The target is a glyoxalase-like domain protein from Leptospira, or possibly one domain of it. Its binding site combines a helical surface, hydrophobic and charged in parts, with neighboring strands and loops.

Target sequence: MIHHIAIATDHPDLLKIFYDRLPGIEFEKDNLLSDGSIRSTWFRCGEALIMIEREEFRKGPQALVFDAKSSDIKKQIEMQLGDKIEDRTEYTIYLRDPDGNRIGYSSYPNPWTTQ

The starting design is a 63-residue minibinder with three helices: SRDRLFAVYDGLSPAEFARRMRRLRRDFIRSARRRGRLTPEALALADEILGEIRREYARRRAQ

Predicted starting complex, target first:
């Protein structure tokens, strides 16, 4: 079980809105600096925590791939993100966040179909 | 919730907000350029998101 994933960025405000748009990802909280700017912004994906932190960029995993097993989630992904999808397999779609981190959704083991 | 998502900007005056949005865009471009990742697609996504933040700030102040 993954406890959390940390993503480093110079501009957490942009990634915050991007990750909030992702189906199945829920905004949890901001942690602020004394001047009110975002120090970190946290999201939940199931039990896992996604921590977007104001830090110098560090190369992350090859891809961060979320679950998309229900037909409703797949339809929402196609409707909201379809023009941003840059690659597909039989099971998985891929896109990029504002920093170029590779993000995906997978229906594995079932093929990705819009039904 | 959407209310909680944008609450971070509620305490800013329009001038303070505008300054932060300019700094945010500058920081994005500088970072993307340093990493060799400033593409038309990345910039378009960033500007789309900045537009949403600006619109929501204006909407919340009008309430």
């Amino acid at each position: 079980m993954i406890h959390h994933i940390a993503i480093a960025t110079d501009h957490p405000d942009l990634l915050k809105i991007f990750y909030d748009r992702l189906p199945g990802i829920e905004f949890e909280k901001d942690n602020l600096l004394s001047d009110g700017s975002i120090r970190s912004t946290w999201f939940r994906c199931g039990e896992a925590l996604i921590m977007i932190e104001r830090e110098e960029f560090r190369k992350g995993p090859q891809a961060l791939v979320f679950d998309a097993k229900s037909s409703d989630i797949k339809k929402q992904i196609e409707m909201q993100l379809g023009d941003k999808i840059e690659d597909r397999t039989e099971y998985t779609i891929y896109l990029r966040d504002p920093d170029g981190n590779r993000i995906g959704y997978s229906s594995y083991p079932n093929p990705w179909t819009t039904q | 919730s959407r209310d909680r998502l944008f609450a971070v900007y509620d305490g800013l005056s329009p001038a303070e907000f505008a300054r932060r949005m300019r700094r945010l865009r500058r920081d994005f471009i500088r970072s993307a350029r340093r990493r060799g990742r400033l593409t038309p697609e990345a910039l378009a996504l960033a500007d789309e998101i900045l537009g949403e933040i600006r619109r929501e700030y204006a909407r919340r102040r009008a309430q």

All structures and outcomes here come from computation, and none was measured. Each trial mutates the binder and is compared with the reference, the best design up to that point.

Trial 1 makes E52K in helix 3, and the mutant outperforms the starting design in silico. The local contacts do not explain this, since a salt bridge to target R21 gives way to two positive charges close together. Elsewhere, binder S31 and the backbone of binder F28 gain hydrogen bonds to target R58, so a shift in the overall fit may be responsible. E52K enters the reference.

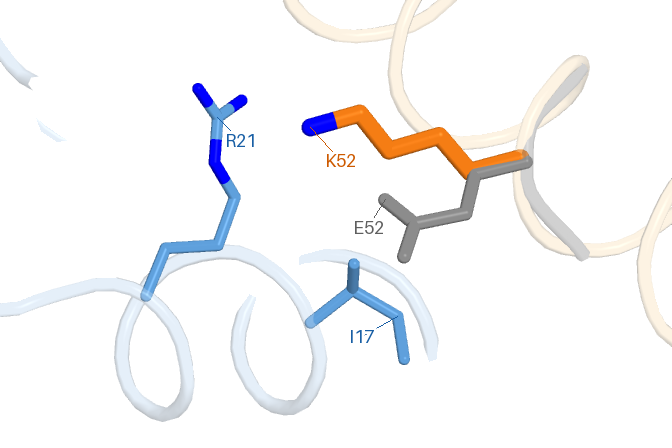
E52K beside target I17 and R21, with the old side chain in gray, the new one in orange and target residues in blue. Dashes in these pictures mark polar contacts in a single prediction; some don't hold up in repeat predictions, and the text doesn't count them.

Trial 2 combines R20A in helix 2 with the reversal K52E, a pair computed to be unfavorable. The salt bridge to target R21 returns, but alanine cannot make the hydrogen bond that binder R20 gave to the backbone of target D35. The recently gained hydrogen bonds to target R58 also disappear. Either mutation could be at fault, and neither is kept.

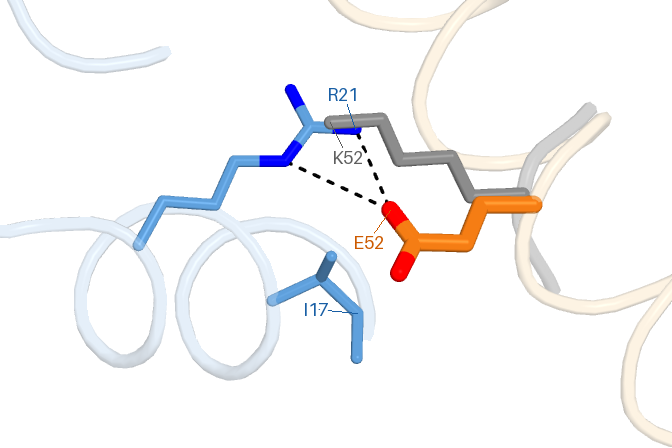
K52E with target I17 and R21.

In trial 3, R35D in helix 2 outperforms the reference in silico. The arginine only grazed target R58, whereas the aspartate rests against it and forms a salt bridge. Binder S31 also settles against that arginine, although its hydrogen bond to it is lost. Offering an opposite charge to a positive target residue is the likely benefit, and R35D is carried forward.

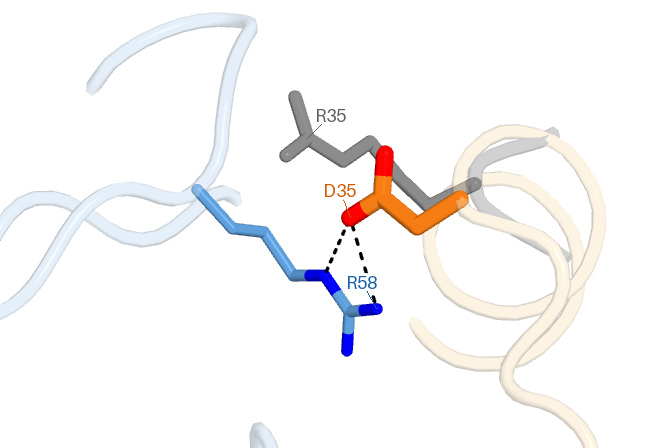
R35D with target R58.

Trial 4 pairs L5R in helix 1 with L45Q in helix 3, and the result underperforms by a wide margin in silico. Binder L5 lay against target K16, I17, D20 and F27. Arginine gains a salt bridge to D20 but stops packing against K16 and I17, while the binder's new Q45 keeps target P98 and loses F18. Both mutations put polar groups on hydrophobic surface, a plausible cost that this trial cannot divide between them. Both are discarded.

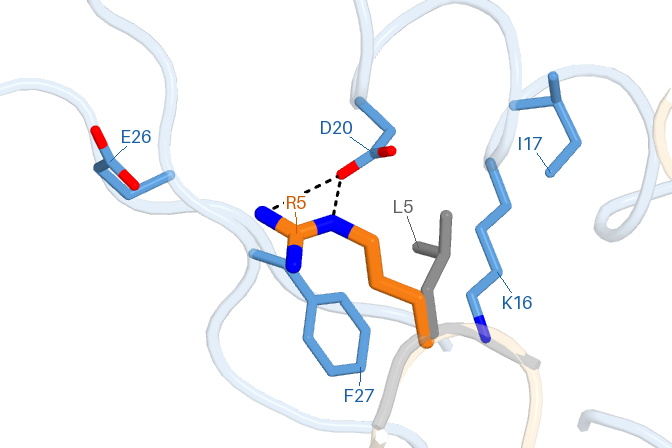
L5R with target K16, I17, D20, E26 and F27.

I49Y, in helix 3, is trial 5 and is computed to be about neutral. Isoleucine touched target L14 and I17, and the larger tyrosine also reaches F18 and P98. Meanwhile, binder L5 loses target I17 and binder L45 loses target F18, so the ring may simply redistribute the packing. The reference stays.

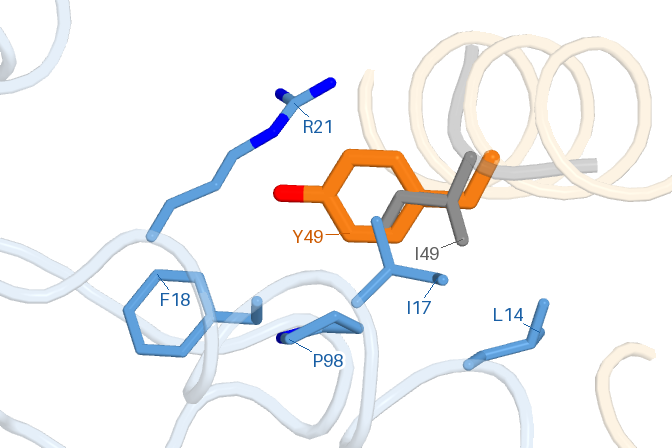
I49Y with target L14, I17, F18, R21 and P98.

Trial 6 tests Y9I in helix 1, which is computed to be strongly unfavorable. The tyrosine formed a hydrogen bond with target D13, while the shorter isoleucine has no hydroxyl and finds no lasting partner. Binder R4 and L5 also come away from target F27, and R4 loses its hydrogen bond to the backbone of target E28. This suggests that the tyrosine helps seat the whole helix, and it is retained.

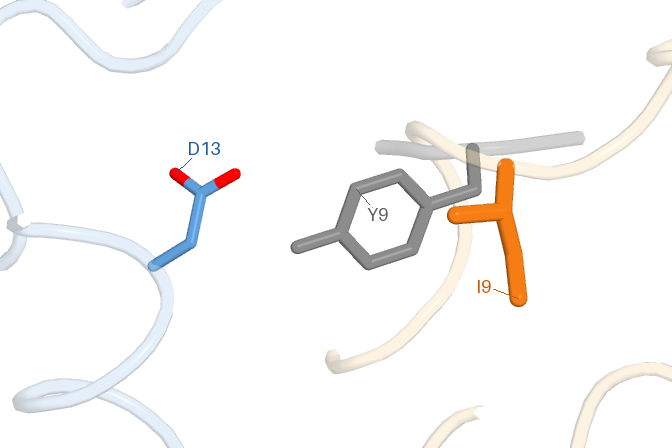
Y9I with target D13.

With L5M in helix 1 and A32I in helix 2, trial 7 underperforms in silico. Methionine preserves the leucine's contacts, and isoleucine presses against target R58 and D99, where alanine merely brushed R58. However, binder R20 loses its hydrogen bond to target D35, and binder L24 leaves target L14. The added bulk may displace helix 2, but the mutations are not tested separately. The pair is dropped.

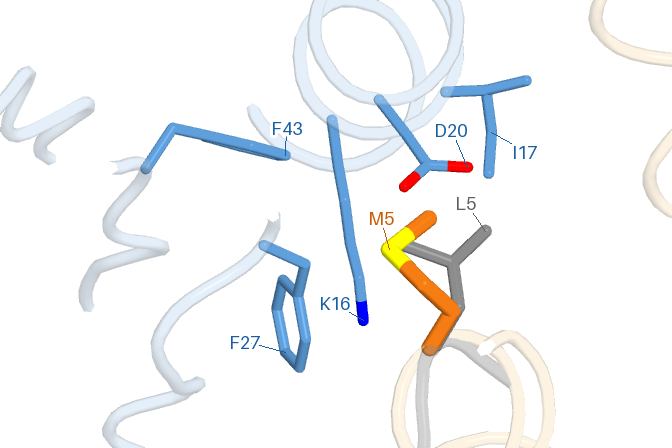
L5M with target K16, I17, D20, F27 and F43.

Trial 8 makes L5R alone, and it is computed to be highly unfavorable. The backbone hydrogen bond to target K16 survives and the salt bridge to target D20 forms again, but packing against target K16, I17 and F27 is gone. The ion pair apparently cannot repay the loss of hydrophobic contact. This mutation is enough for a setback like that of trial 4, which leaves the effect of L45Q unknown. Leucine stays.

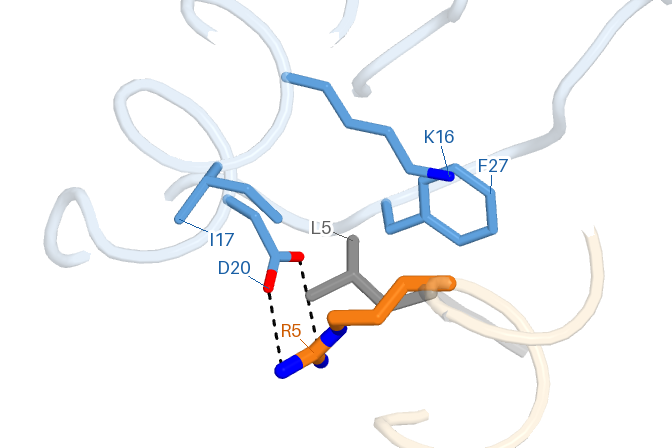
L5R with target K16, I17, D20 and F27.

For trial 9, F6Y in helix 1 and I49M in helix 3 together perform on a par with the reference in silico. Tyrosine lies against target I17 as phenylalanine did, and methionine adds target F18 to the isoleucine's L14 and I17. These conservative swaps seem to preserve the hydrophobic cover without improving it, and neither is adopted.

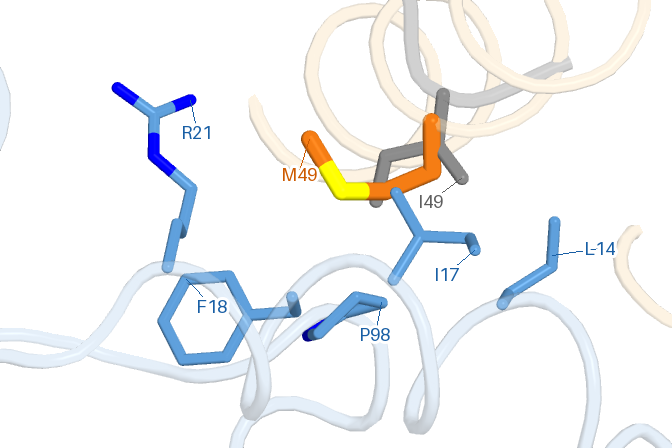
I49M with target L14, I17, F18, R21 and P98.

Trial 10 brings R34K in helix 2, with little computed effect. Arginine donated a hydrogen bond to the backbone of target E56, and lysine makes no persistent contact. That bond therefore looks dispensable, though the reference keeps the arginine.

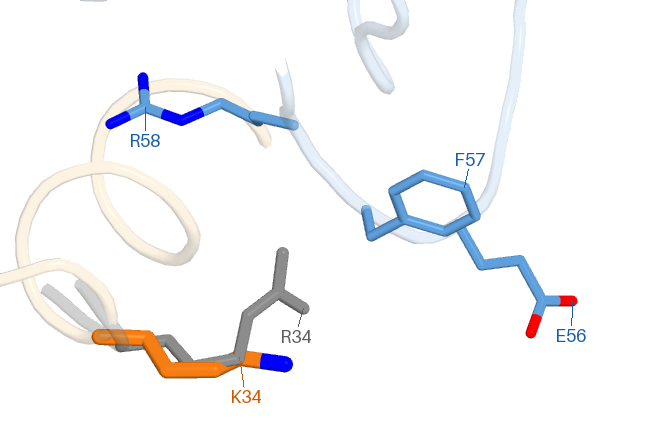
R34K with target E56, F57 and R58.

In trial 11, L24V in helix 2 roughly matches the reference in silico. The shorter valine gives up target H11 but still meets D13 and L14, which appears sufficient. The mutation is not carried forward.

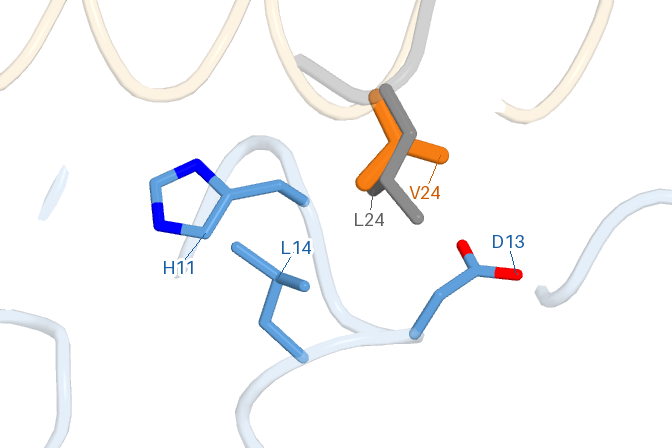
L24V with target H11, D13 and L14.

Trial 12 joins R37T, in the loop after helix 2, to K52E, and the combination is computed to be favorable. Binder R37 had only marginal contact with target R58 and D99. Threonine removes a positive charge there and forms a hydrogen bond with R58, while binder E52 restores the salt bridge to target R21. Both changes make chemical sense, but neither can take sole credit, especially as lysine came out ahead in trial 1. Both join the reference.

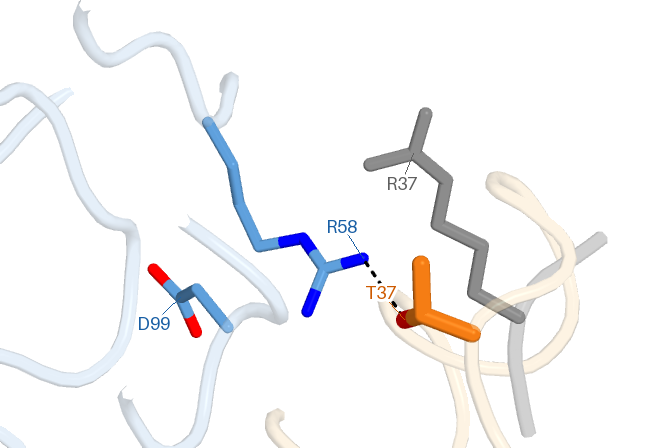
R37T with target R58 and D99.

Trial 13 makes E16Q and D35R, both in helix 2, and underperforms badly in silico. Binder position 16 has no sustained contact before or after. At binder position 35, arginine trades the salt bridge with target R58 for one with D99 and leans on F57, while binder S31 loses its hold on target R58. Trial 3 points to D35R as the likelier cause, although E16Q may contribute. The reference is unchanged.

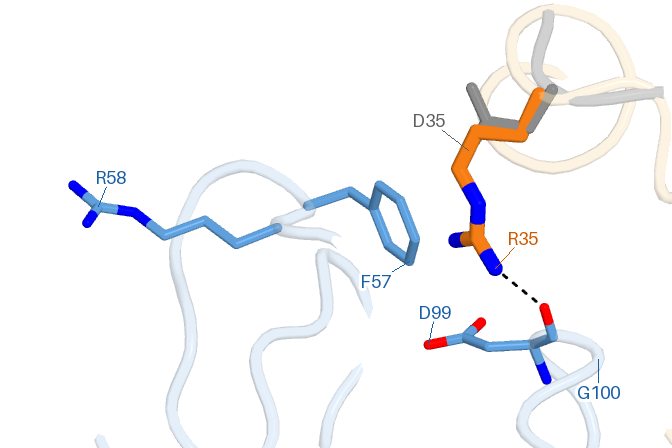
D35R with target F57, R58, D99 and G100.

Trial 14, E48S in helix 3, makes no clear difference in silico. Serine is uncharged and hardly reaches target R21, so the glutamate's salt bridge is lost. Binder E52 still pairs with that arginine and may make the bridge redundant. The reference retains the glutamate.

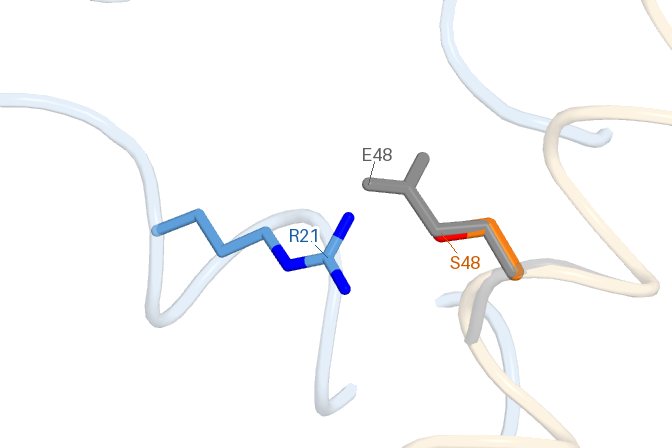
E48S with target R21.

L45F in helix 3 follows in trial 15 and is computed to be essentially neutral. Phenylalanine keeps the leucine's contacts with target F18 and P98 and adds D97, but binder F28 loses target P98 and binder I49 loses target F18. As in trial 5, a larger ring seems to take over surface that its neighbors already covered. It is not adopted.

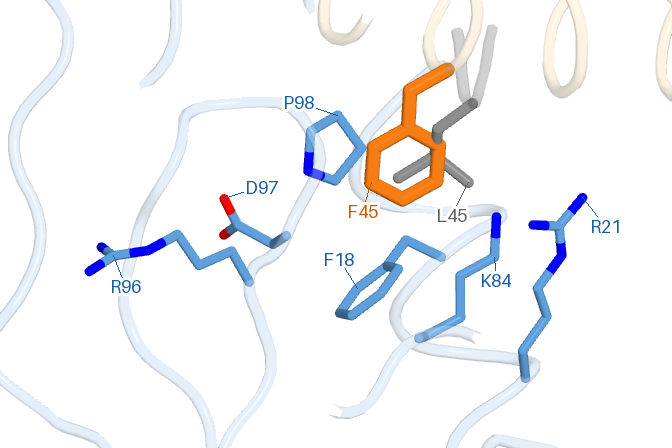
L45F with target F18, R21, K84, R96, D97 and P98.

In trial 16, L50Y in helix 3 underperforms the reference in silico. Tyrosine touches target L14 just as leucine did, but helix 2 suffers: binder L24 loses target L14, F28 loses target P98, and R20 loses its hydrogen bond to target D35. The bulkier ring may crowd that helix out of place, and the mutation is rejected.

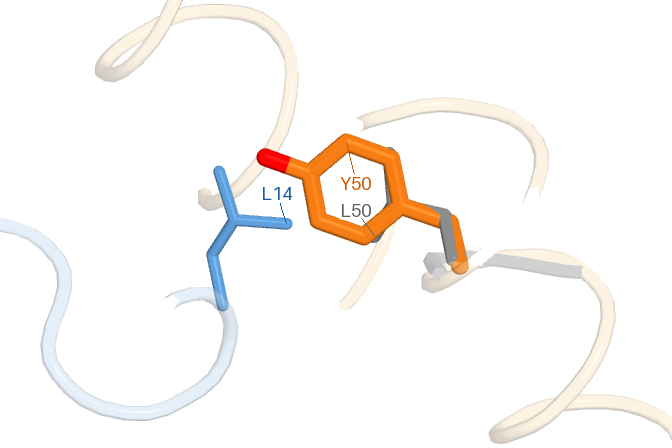
L50Y with target L14.

The best design overall is the one from trial 12. It differs from the start only by R35D and R37T, since position 52 has returned to glutamate. It far outperforms the starting design in silico, and its interface is predicted with confidence.

Final sequence: SRDRLFAVYDGLSPAEFARRMRRLRRDFIRSARRDGTLTPEALALADEILGEIRREYARRRAQ

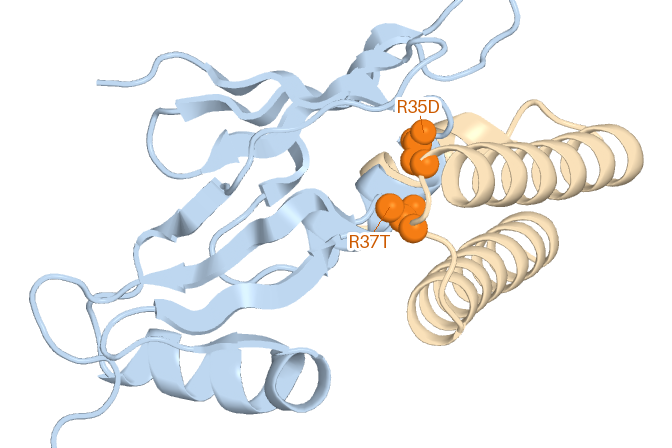
The final complex, with the target in pale blue, the binder in pale orange and the side chains changed from the start (R35D and R37T) as orange spheres.

For this target, the predictions favor a hydrophobic center held between polar anchors. Binder L5 should cover target I17 and F27, and binder Y9 should keep its hydrogen bond to target D13. Binder F6, L24, F28, L45, I49, L50 and I53 supply the remaining nonpolar cover over target L14, I17, F18 and P98. Positions 6, 24, 45 and 49 tolerate the hydrophobic or aromatic alternatives tried, without gain.

Around target R58, the predictions favor an acid at binder position 35, accompanied in the best design by the small polar T37. Binder glutamates face target R21, but E48 is replaceable and the evidence on charge at position 52 is mixed. The computed results argue against arginine at binder positions 5 and 35, isoleucine at 9 and tyrosine at 50. More tentatively, they caution against alanine at 20 and extra bulk at 32, each tested only alongside another mutation.